Mutating an antibody against a plant S-protein homolog

The surface this antibody covers is mostly a sheet of strands, with flanking loops, where exposed aromatic side chains lie among polar and charged ones. The target is an S-protein homolog from the fabids, and the binder is an Fv made of VH and VL. All structures here are models, and every statement about binding is a prediction drawn from a modeled interface rather than a measurement.

Target sequence: MNQILILLFILLLTKTEAAWNSRHVEIINDLGLKTDLTIHCKSKDDDLGVHLLRFQESFWINFKLNILGGTLFFCSFQWPGNFHHLDVYNQERDNVPPKKCRTCSYKIRSDGGHRFNQEFQDFTDFFPWNKE

Starting antibody: VH: EVQLQESGPSLVKPSQTLSLTCSVTGDSVSRGPWSWIRKFPGNKLEYMGYISSSGNTHYHPSLKSRISITRDTSKNQYYLQLNSVTTEDTATYYCASFGGEVWGAGTTVTVSS VL: DIVLTQSPATLSVTPGDSVSLSCRASQSVNNNLHWYQQKSHESPRLLIKYANELESGIPSRFSGSGSGTDFTLSINSVETEDFGMYFCQQGQISPMTFGGGTKLEIK

This is the structural model for those sequences.
Amino acid sequence: MNQILILLFILLLTKTEAAWNSRHVEIINDLGLKTDLTIHCKSKDDDLGVHLLRFQESFWINFKLNILGGTLFFCSFQWPGNFHHLDVYNQERDNVPPKKCRTCSYKIRSDGGHRFNQEFQDFTDFFPWNKE
Amino acid sequence: EVQLQESGPSLVKPSQTLSLTCSVTGDSVSRGPWSWIRKFPGNKLEYMGYISSSGNTHYHPSLKSRISITRDTSKNQYYLQLNSVTTEDTATYYCASFGGEVWGAGTTVTVSS
Amino acid sequence: DIVLTQSPATLSVTPGDSVSLSCRASQSVNNNLHWYQQKSHESPRLLIKYANELESGIPSRFSGSGSGTDFTLSINSVETEDFGMYFCQQGQISPMTFGGGTKLEIK
Repeated sequence: MNQILILLFILLLTKTEAAWNSRHVEIINDLGLKTDLTIHCKSKDDDLGVHLLRFQESFWINFKLNILGGTLFFCSFQWPGNFHHLDVYNQERDNVPPKKCRTCSYKIRSDGGHRFNQEFQDFTDFFPWNKE
Repeated sequence: EVQLQESGPSLVKPSQTLSLTCSVTGDSVSRGPWSWIRKFPGNKLEYMGYISSSGNTHYHPSLKSRISITRDTSKNQYYLQLNSVTTEDTATYYCASFGGEVWGAGTTVTVSS
Repeated sequence: DIVLTQSPATLSVTPGDSVSLSCRASQSVNNNLHWYQQKSHESPRLLIKYANELESGIPSRFSGSGSGTDFTLSINSVETEDFGMYFCQQGQISPMTFGGGTKLEIK
């Protein structure tokens, strides 16, 4: 494989980087009126810190896809008596047709993440908590 | 090219409901999020709220009991409803894309007896 | 709510001066901080997104820096069309909030 062509292709991708590779994750606290949600989201390169979400508040993760692939954002979710993890963006899972999302919206409920499905116009895609 | 245009009344009486429409061209309202923002006399901006691509809404807490943001995908429009207005709601109202790339021209609404 | 405090409230300069406008957040917003310009009788215009990304069509004399809680908008060699209001806005956690603004005016 021609290394010069690969390097030029990579450089072109970085120079023409645009909204097309931009992605968004929205995390919505849907636990109930009196239940605050503590979240901590990270990727390989970024720690987004600890944040408290009141009921129906959203936390946004805004990023650009890794040119070489492998973009992963994972979060911890904590409220009284509960501590769970979920991968909220996985490039191999979420940037592949037909279930690709540019904005990936999750309602967080006691059983896991419920992601908005654009085709059904509802939060029908269920993501159970990661196994500990 | 995405364009946003506000429409609605310029004068509303206290205690009435303010209703505004934003017409979206060049993009689908279902792609959202889409925002309502207002500018008070004195050049202060307030982010009133937005409607996400999921149809989920997010409101400024001071408005939460009075505000509603909705959309109509068939007309490619989204709406602001603000109930029980007072003179403190006198402002220029903007619709905007969530990222702030595109704004309507704004519509000035006066709340006065 | 995340409170954004902009300083100074008013900045009087002569065209050709270079200036910096400050925005401080009450808690971390990571890089989710955006800068807008609003001139008299115009809608706000996005200048900088995500702390340091220049919006398409915005002159290169504008730049943004910072992360977390402390952010700066810089204008290298102010031009006469740059006078007006400047606002920061955070998009990290709803409700989204604006700063109080900085007025850039001619000395």

Numbering runs sequentially along each chain. Antibody residues are marked VH or VL, and unmarked residues belong to the target. Each candidate is built from, and compared with, the best design so far, called the incumbent.

What comes of VH S54D + VL P95L? VH Ser54 rests against Phe116 and Phe123, while VL Pro95 has no lasting contact. The candidate is expected to be a weaker binder. The pose moves, VH Asp54 keeps only Phe123, and VL Leu95 finds no partner. A carboxylate may sit poorly against aromatic rings, though losing proline could also loosen CDR-L3.

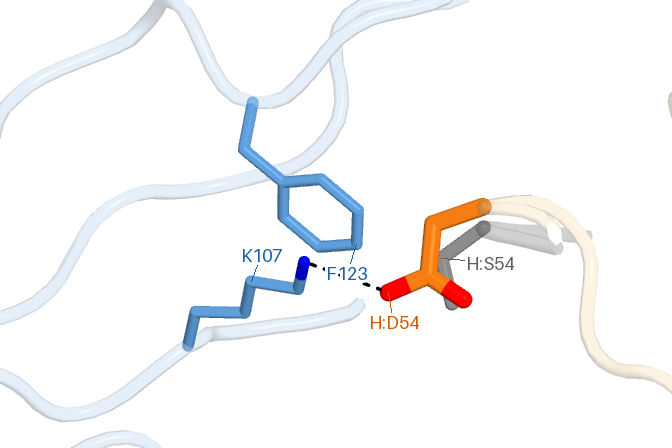
VH S54D near Lys107 and Phe123, the old binder overlaid on the new pose, with the old side chain gray, the new one orange and target residues blue. In every panel, a dashed line is a polar contact in that particular model; only those that persist from model to model count as bonds in the text.

How does VH F98M + VL N30Y fare? VH Phe98 lies against Trp60, and VL Asn30 meets Leu48 and hydrogen bonds to its backbone. A much weaker binder is expected, and the model cannot place it reliably. Losing either the ring contact or the amide could be responsible.

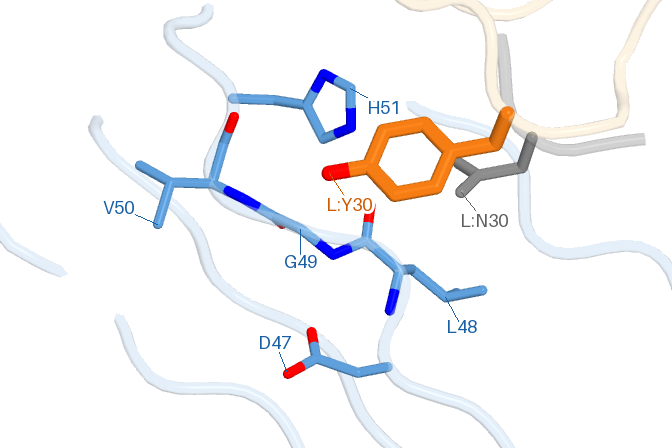
VL N30Y beside Asp47, Leu48 and His51, overlaid on the incumbent's pose.

What about VH S54N + VL N30D, at the contacts with the phenylalanine pair and Leu48? This candidate is expected to bind far more weakly, with no dependable pose. Aspartate resembles asparagine in shape, but its side chain cannot donate a hydrogen bond and would bring negative charge near Asp47. The VH mutation may contribute too.

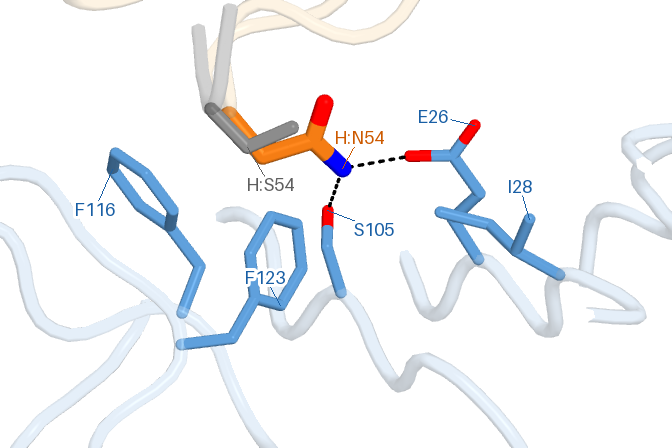
VH S54N with Glu26, Phe116 and Phe123.

Where does VH H58Y + VL N30L lead? VH His58 hydrogen bonds to Glu26 and Ser58, and VL Asn30 to the Leu48 backbone. The expectation is a much weaker binder, whose placement is uncertain. Leucine has no polar group for that backbone, and tyrosine may be too long to reproduce the histidine's bonds.

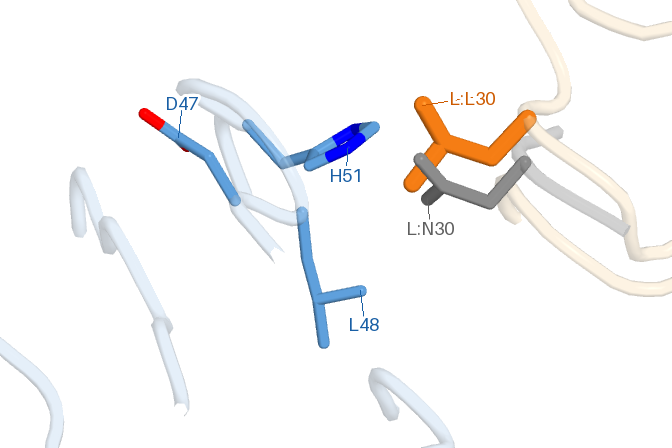
VL N30L near Asp47, Leu48 and His51, overlaid on the incumbent's pose.

What happens with VL N30S + M96E? VL Asn30 holds Leu48, and VL Met96 grazes Trp60. This pair is expected to make a far weaker binder, without a trustworthy pose. Serine may be too short, or glutamate costly to bury beside the indole. Tyrosine, aspartate, leucine and serine now all accompany large predicted losses at VL 30, suggesting a specific need for asparagine, although each comes with another mutation.

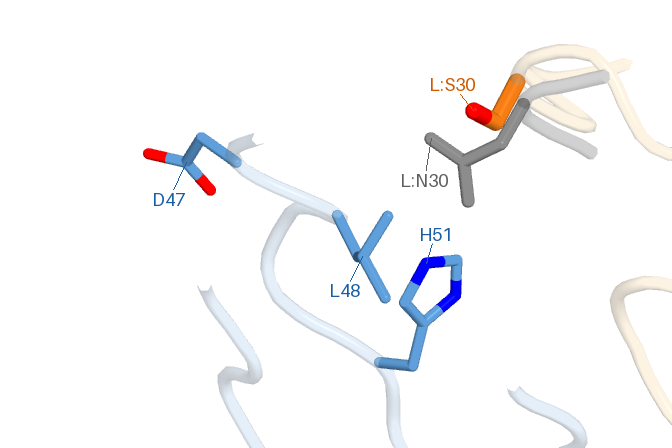
VL N30S with Asp47, Leu48 and His51, overlaid on the incumbent's pose.

What does VH N56S + G99Q do? VH Asn56 brushes Ile28 and Lys107, and VH Gly99 has no regular partner. The candidate is expected to be a much stronger binder and becomes the incumbent. VH Ser56 adds just a light touch on Phe123, and VH Gln99 makes no persistent contact. Elsewhere, VH Arg31 leaves the like-charged Arg102, while VL Asp1 forms a salt bridge with Arg54 but approaches Glu57. These contacts hardly explain so large a gain; replacing glycine may steady CDR-H3.

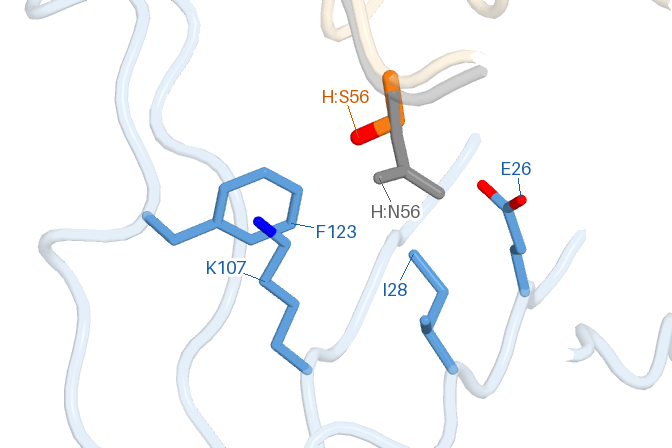
VH N56S among Glu26, Ile28, Lys107 and Phe123.

How about VL Y50W + S94T? VL Tyr50 leans on Asn62, and VL Ser94 hydrogen bonds with the Ser58 backbone. A weaker binder is expected, so the incumbent stays. VL Trp50 adds contact with His24 and VL Thr94 keeps the backbone bonds, but VH Tyr50 loses its packing against Trp60 and VH His58 its bond to Glu26. Extra bulk on VL may disturb the seating of VH.

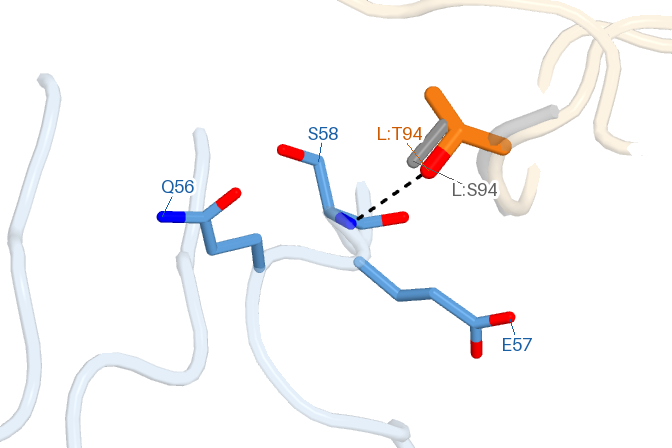
VL S94T alongside Gln56, Glu57 and Ser58.

What follows from VL Y50F + G91D? VL Tyr50 contacts Asn62, and VL Gly91 skims Trp60. The result is expected to be a far weaker binder, and no reliable pose emerges. The missing hydroxyl could matter, as could an acid crowded against the tryptophan.

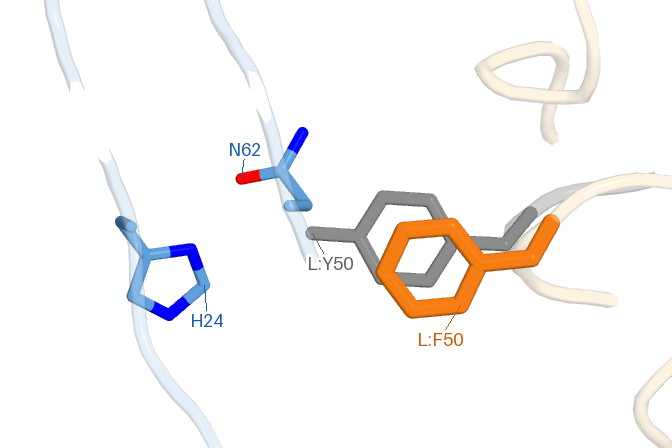
VL Y50F with His24 and Asn62, overlaid on the incumbent's pose.

And VH S52Q + S54D? VH Ser52 just reaches Glu26, and VH Ser54 sits against both phenylalanines. Here a much weaker binder is expected. VH Gln52 gains a hydrogen bond to Glu26 and VL Met96 closes on Trp60, but VH Asp54 keeps only Phe116. Also lost are the VL Asp1 salt bridge and the packing of VH Pro33 on Trp60 and VL Asn30 on Leu48. Both candidates with VH Asp54 give up a phenylalanine, suggesting that this patch disfavors an acid.

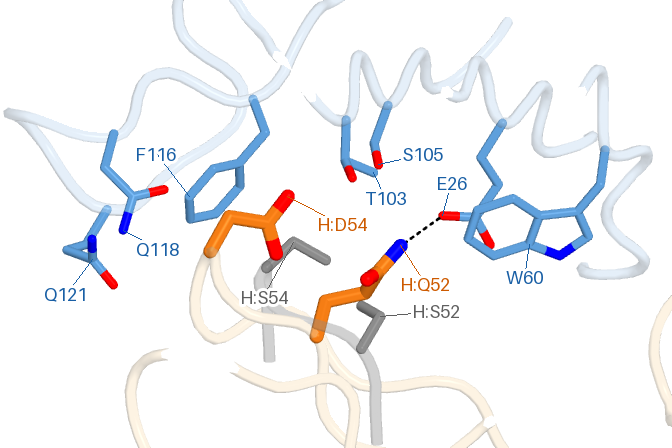
VH S52Q + S54D with Glu26, Trp60, Phe116 and Gln118.

What is the effect of VH R31E + P33Y? VH Arg31 now has no stable contact, and VH Pro33 rests on Trp60. This candidate is expected to be a stronger binder, and it takes over as incumbent. VH Tyr33 lies against Trp60 and Thr103 and hydrogen bonds to Glu26, while VH Glu31 brushes Gln118. VH Tyr50 loses its hold on Trp60. Tyrosine plausibly suits the spot by offering a ring to the indole and a hydroxyl to the acid, though the charge reversal may also help.

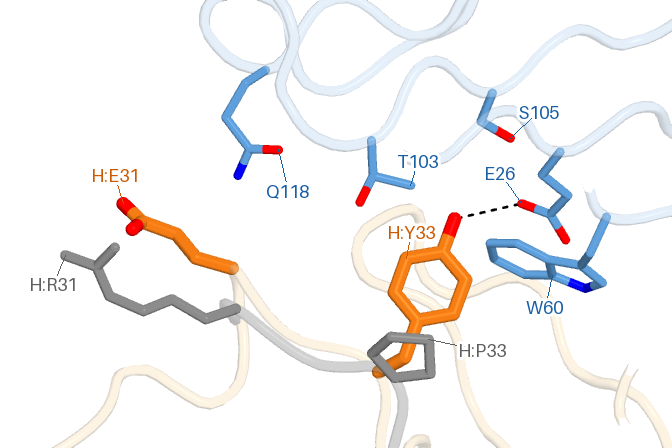
VH R31E + P33Y with Glu26, Trp60, Thr103 and Gln118.

What of VL E53V + S94E? VL Glu53, initially salt-bridged to Lys64, now only grazes it, and VL Ser94 pairs with the Ser58 backbone. The expected result is a much weaker binder that the model cannot position with confidence. Glutamate at VL 94 may repel Glu57 and upset the pairing, while valine removes any attraction to Lys64.

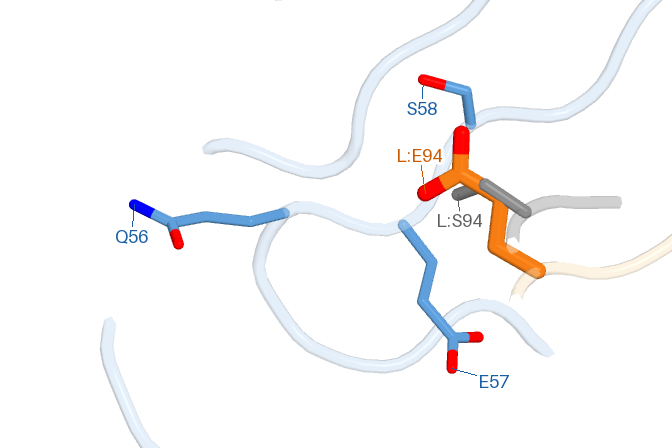
VL S94E near Gln56, Glu57 and Ser58, overlaid on the incumbent's pose.

How does VL G91L + I93T turn out? VL Gly91 lightly meets Trp60, and VL Ile93 nestles against His51, Leu53 and Phe59. A stronger binder is expected, and both mutations join the incumbent. VL Leu91 still only skims Trp60, and VL Thr93 keeps Leu53 and Phe59 but releases His51. VH Tyr50 gains hydrogen bonds to Glu26 and Trp60, and VH His58 settles against Ile28. The benefit may be indirect, with a reshaped CDR-L3 letting VH sit better.

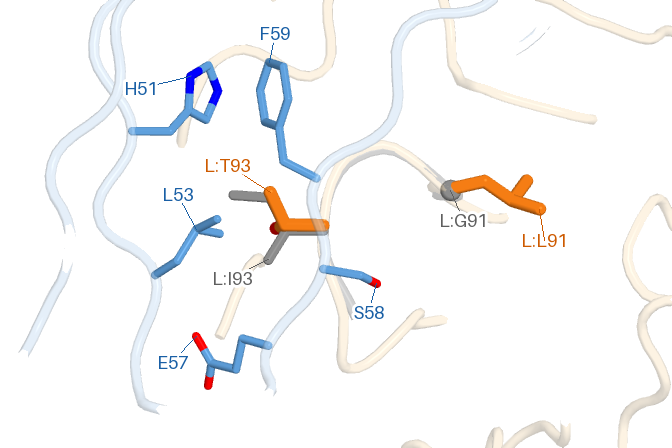
VL G91L + I93T with His51, Leu53, Ser58 and Phe59.

What does VL Q27N + Y50F bring? VL Gln27 brushes His51, and VL Tyr50 lies against Asn62. The candidate is expected to bind about equally well, and the incumbent is kept. VL Asn27 grazes Val50 and His51, and VL Phe50 preserves the Asn62 contact. The hydroxyl appears dispensable, which points to G91D as the likelier cause of the earlier loss, although the background has since changed.

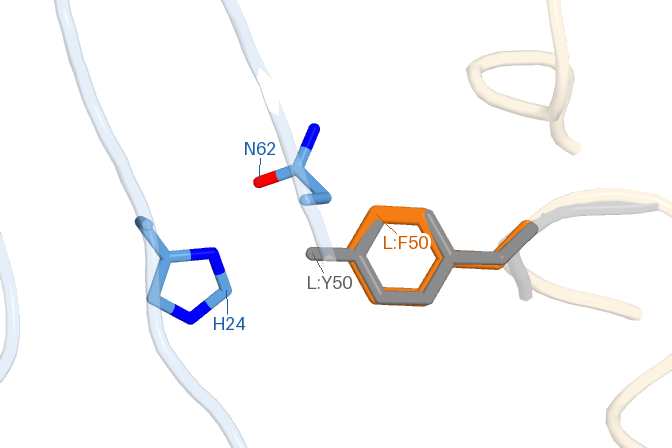
VL Y50F beside His24 and Asn62.

Where does VH S54P + VL N32F land? VH Ser54 contacts the phenylalanine pair, while VL Asn32 hydrogen bonds to Asn62 and the Trp60 backbone. It is expected to be a far weaker binder, with no credible pose. Phenylalanine cannot make the amide's bonds, and proline may distort CDR-H2.

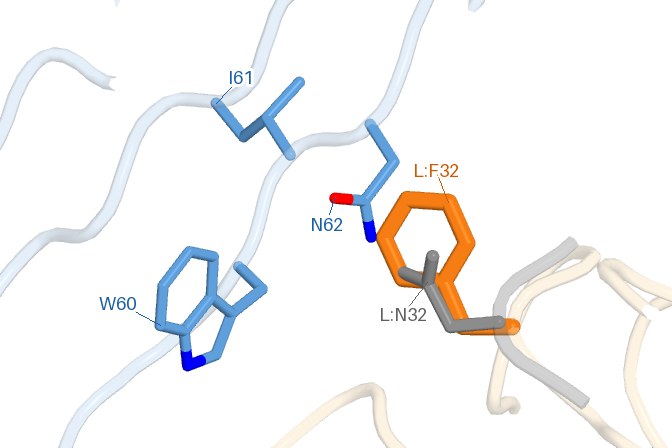
VL N32F with Trp60, Ile61 and Asn62.

What results from VH S56F + F98P? VH Ser56 lightly touches Lys107 and Phe123, and VH Phe98 presses on Trp60. The pair is expected to give a weaker binder. VH Phe56 gains packing against Ile28, Gln56 and Lys107, but VH Pro98 leaves Trp60, and VH Tyr33 loses Glu26 and Thr103. New contact at the rim apparently cannot repay losses at the center.

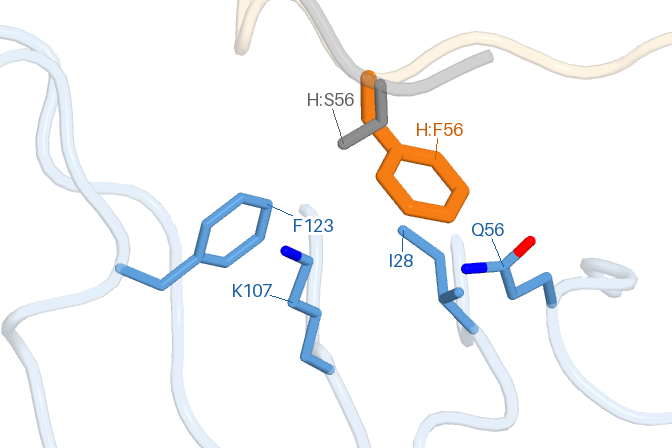
VH S56F among Ile28, Gln56, Lys107 and Phe123.

What about VH Y33G + VL E53Q? VH Tyr33 spans Glu26, Trp60 and Thr103, and VL Glu53 grazes Lys64. Again the expectation is a weaker binder. VH Gly33 makes no lasting contact, whereas VL Gln53 still grazes Lys64, so the missing tyrosine is the likelier cause.

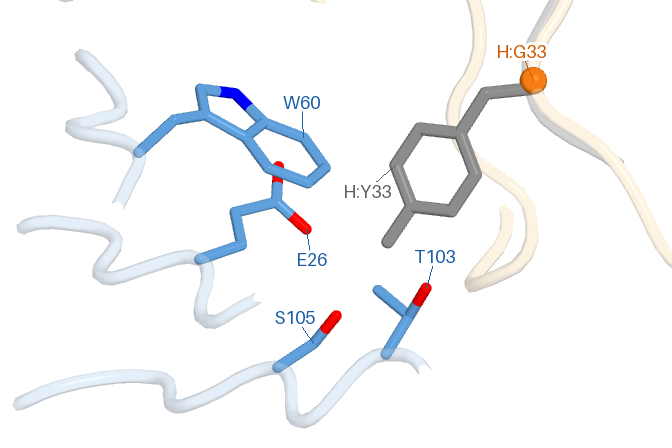
VH Y33G with Glu26, Trp60 and Thr103.

How does VH Y33E + VL T93V compare? VH Tyr33 links Glu26, Trp60 and Thr103, and VL Thr93 rests on Leu53 and Phe59. This candidate is expected to be a much weaker binder. The pose shifts, VH Glu33 keeps only Thr103, through a hydrogen bond, and VL Val93 merely brushes Ser58 and Phe59. VH Ser52 and VH Ser54 find new partners, but VH Ser54 loses Phe123 and VH Tyr50 its bonds to Ser58 and Trp60. Besides removing the ring, glutamate probably repels Glu26.

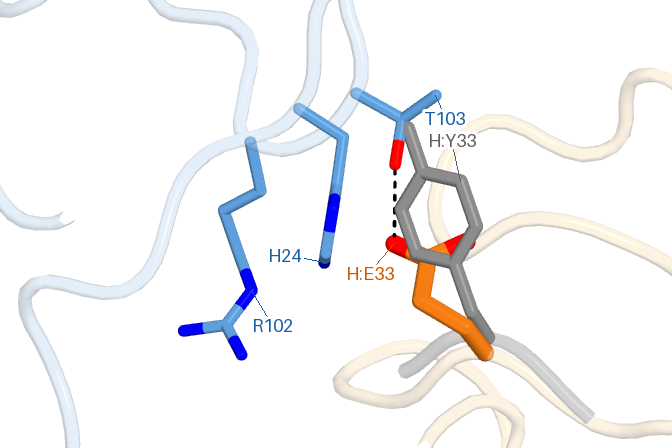
VH Y33E near His24, Arg102 and Thr103, the old binder overlaid on the new pose.

The best design overall carries VH R31E + P33Y + N56S + G99Q and VL G91L + I93T. It is expected to be a much stronger binder than the starting antibody, and its interface is modeled with confidence.

Final antibody: VH: EVQLQESGPSLVKPSQTLSLTCSVTGDSVSEGYWSWIRKFPGNKLEYMGYISSSGSTHYHPSLKSRISITRDTSKNQYYLQLNSVTTEDTATYYCASFQGEVWGAGTTVTVSS VL: DIVLTQSPATLSVTPGDSVSLSCRASQSVNNNLHWYQQKSHESPRLLIKYANELESGIPSRFSGSGSGTDFTLSINSVETEDFGMYFCQQLQTSPMTFGGGTKLEIK

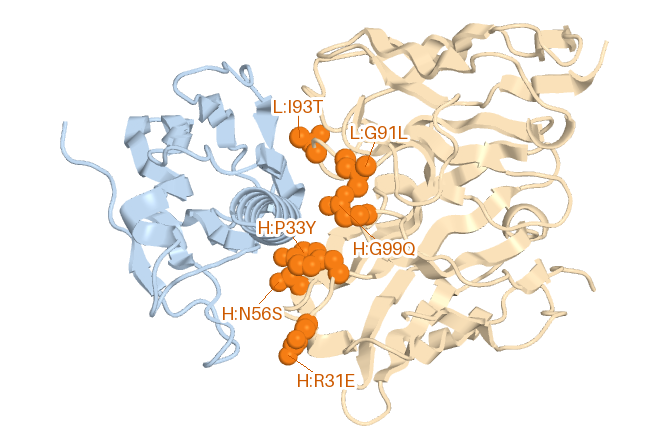
The final complex, with the target pale blue, the binder pale orange and side chains that differ from the start as orange spheres.

What does this target want from a binder? The predictions favor aromatic rings around Trp60, from VH Tyr33, VH Tyr50 and VH Phe98, with the tyrosine hydroxyls bonding to Glu26. They favor keeping the hydrogen bonds to exposed target backbone: VL Asn30 to Leu48, VL Asn32 and VL Gln92 to Trp60, and VL Ser94 to Ser58. Small, neutral serine suits VH 54 beside Phe116 and Phe123, threonine fits VL 93 against Leu53 and Phe59, and either tyrosine or phenylalanine serves at VL 50.

The predictions disfavor replacing those asparagines, removing rings near Trp60, and placing acids at VH 33 or 54 or at VL 30, 91, 94 or 96. Because the mutations all come in pairs, these preferences for single positions remain inferences.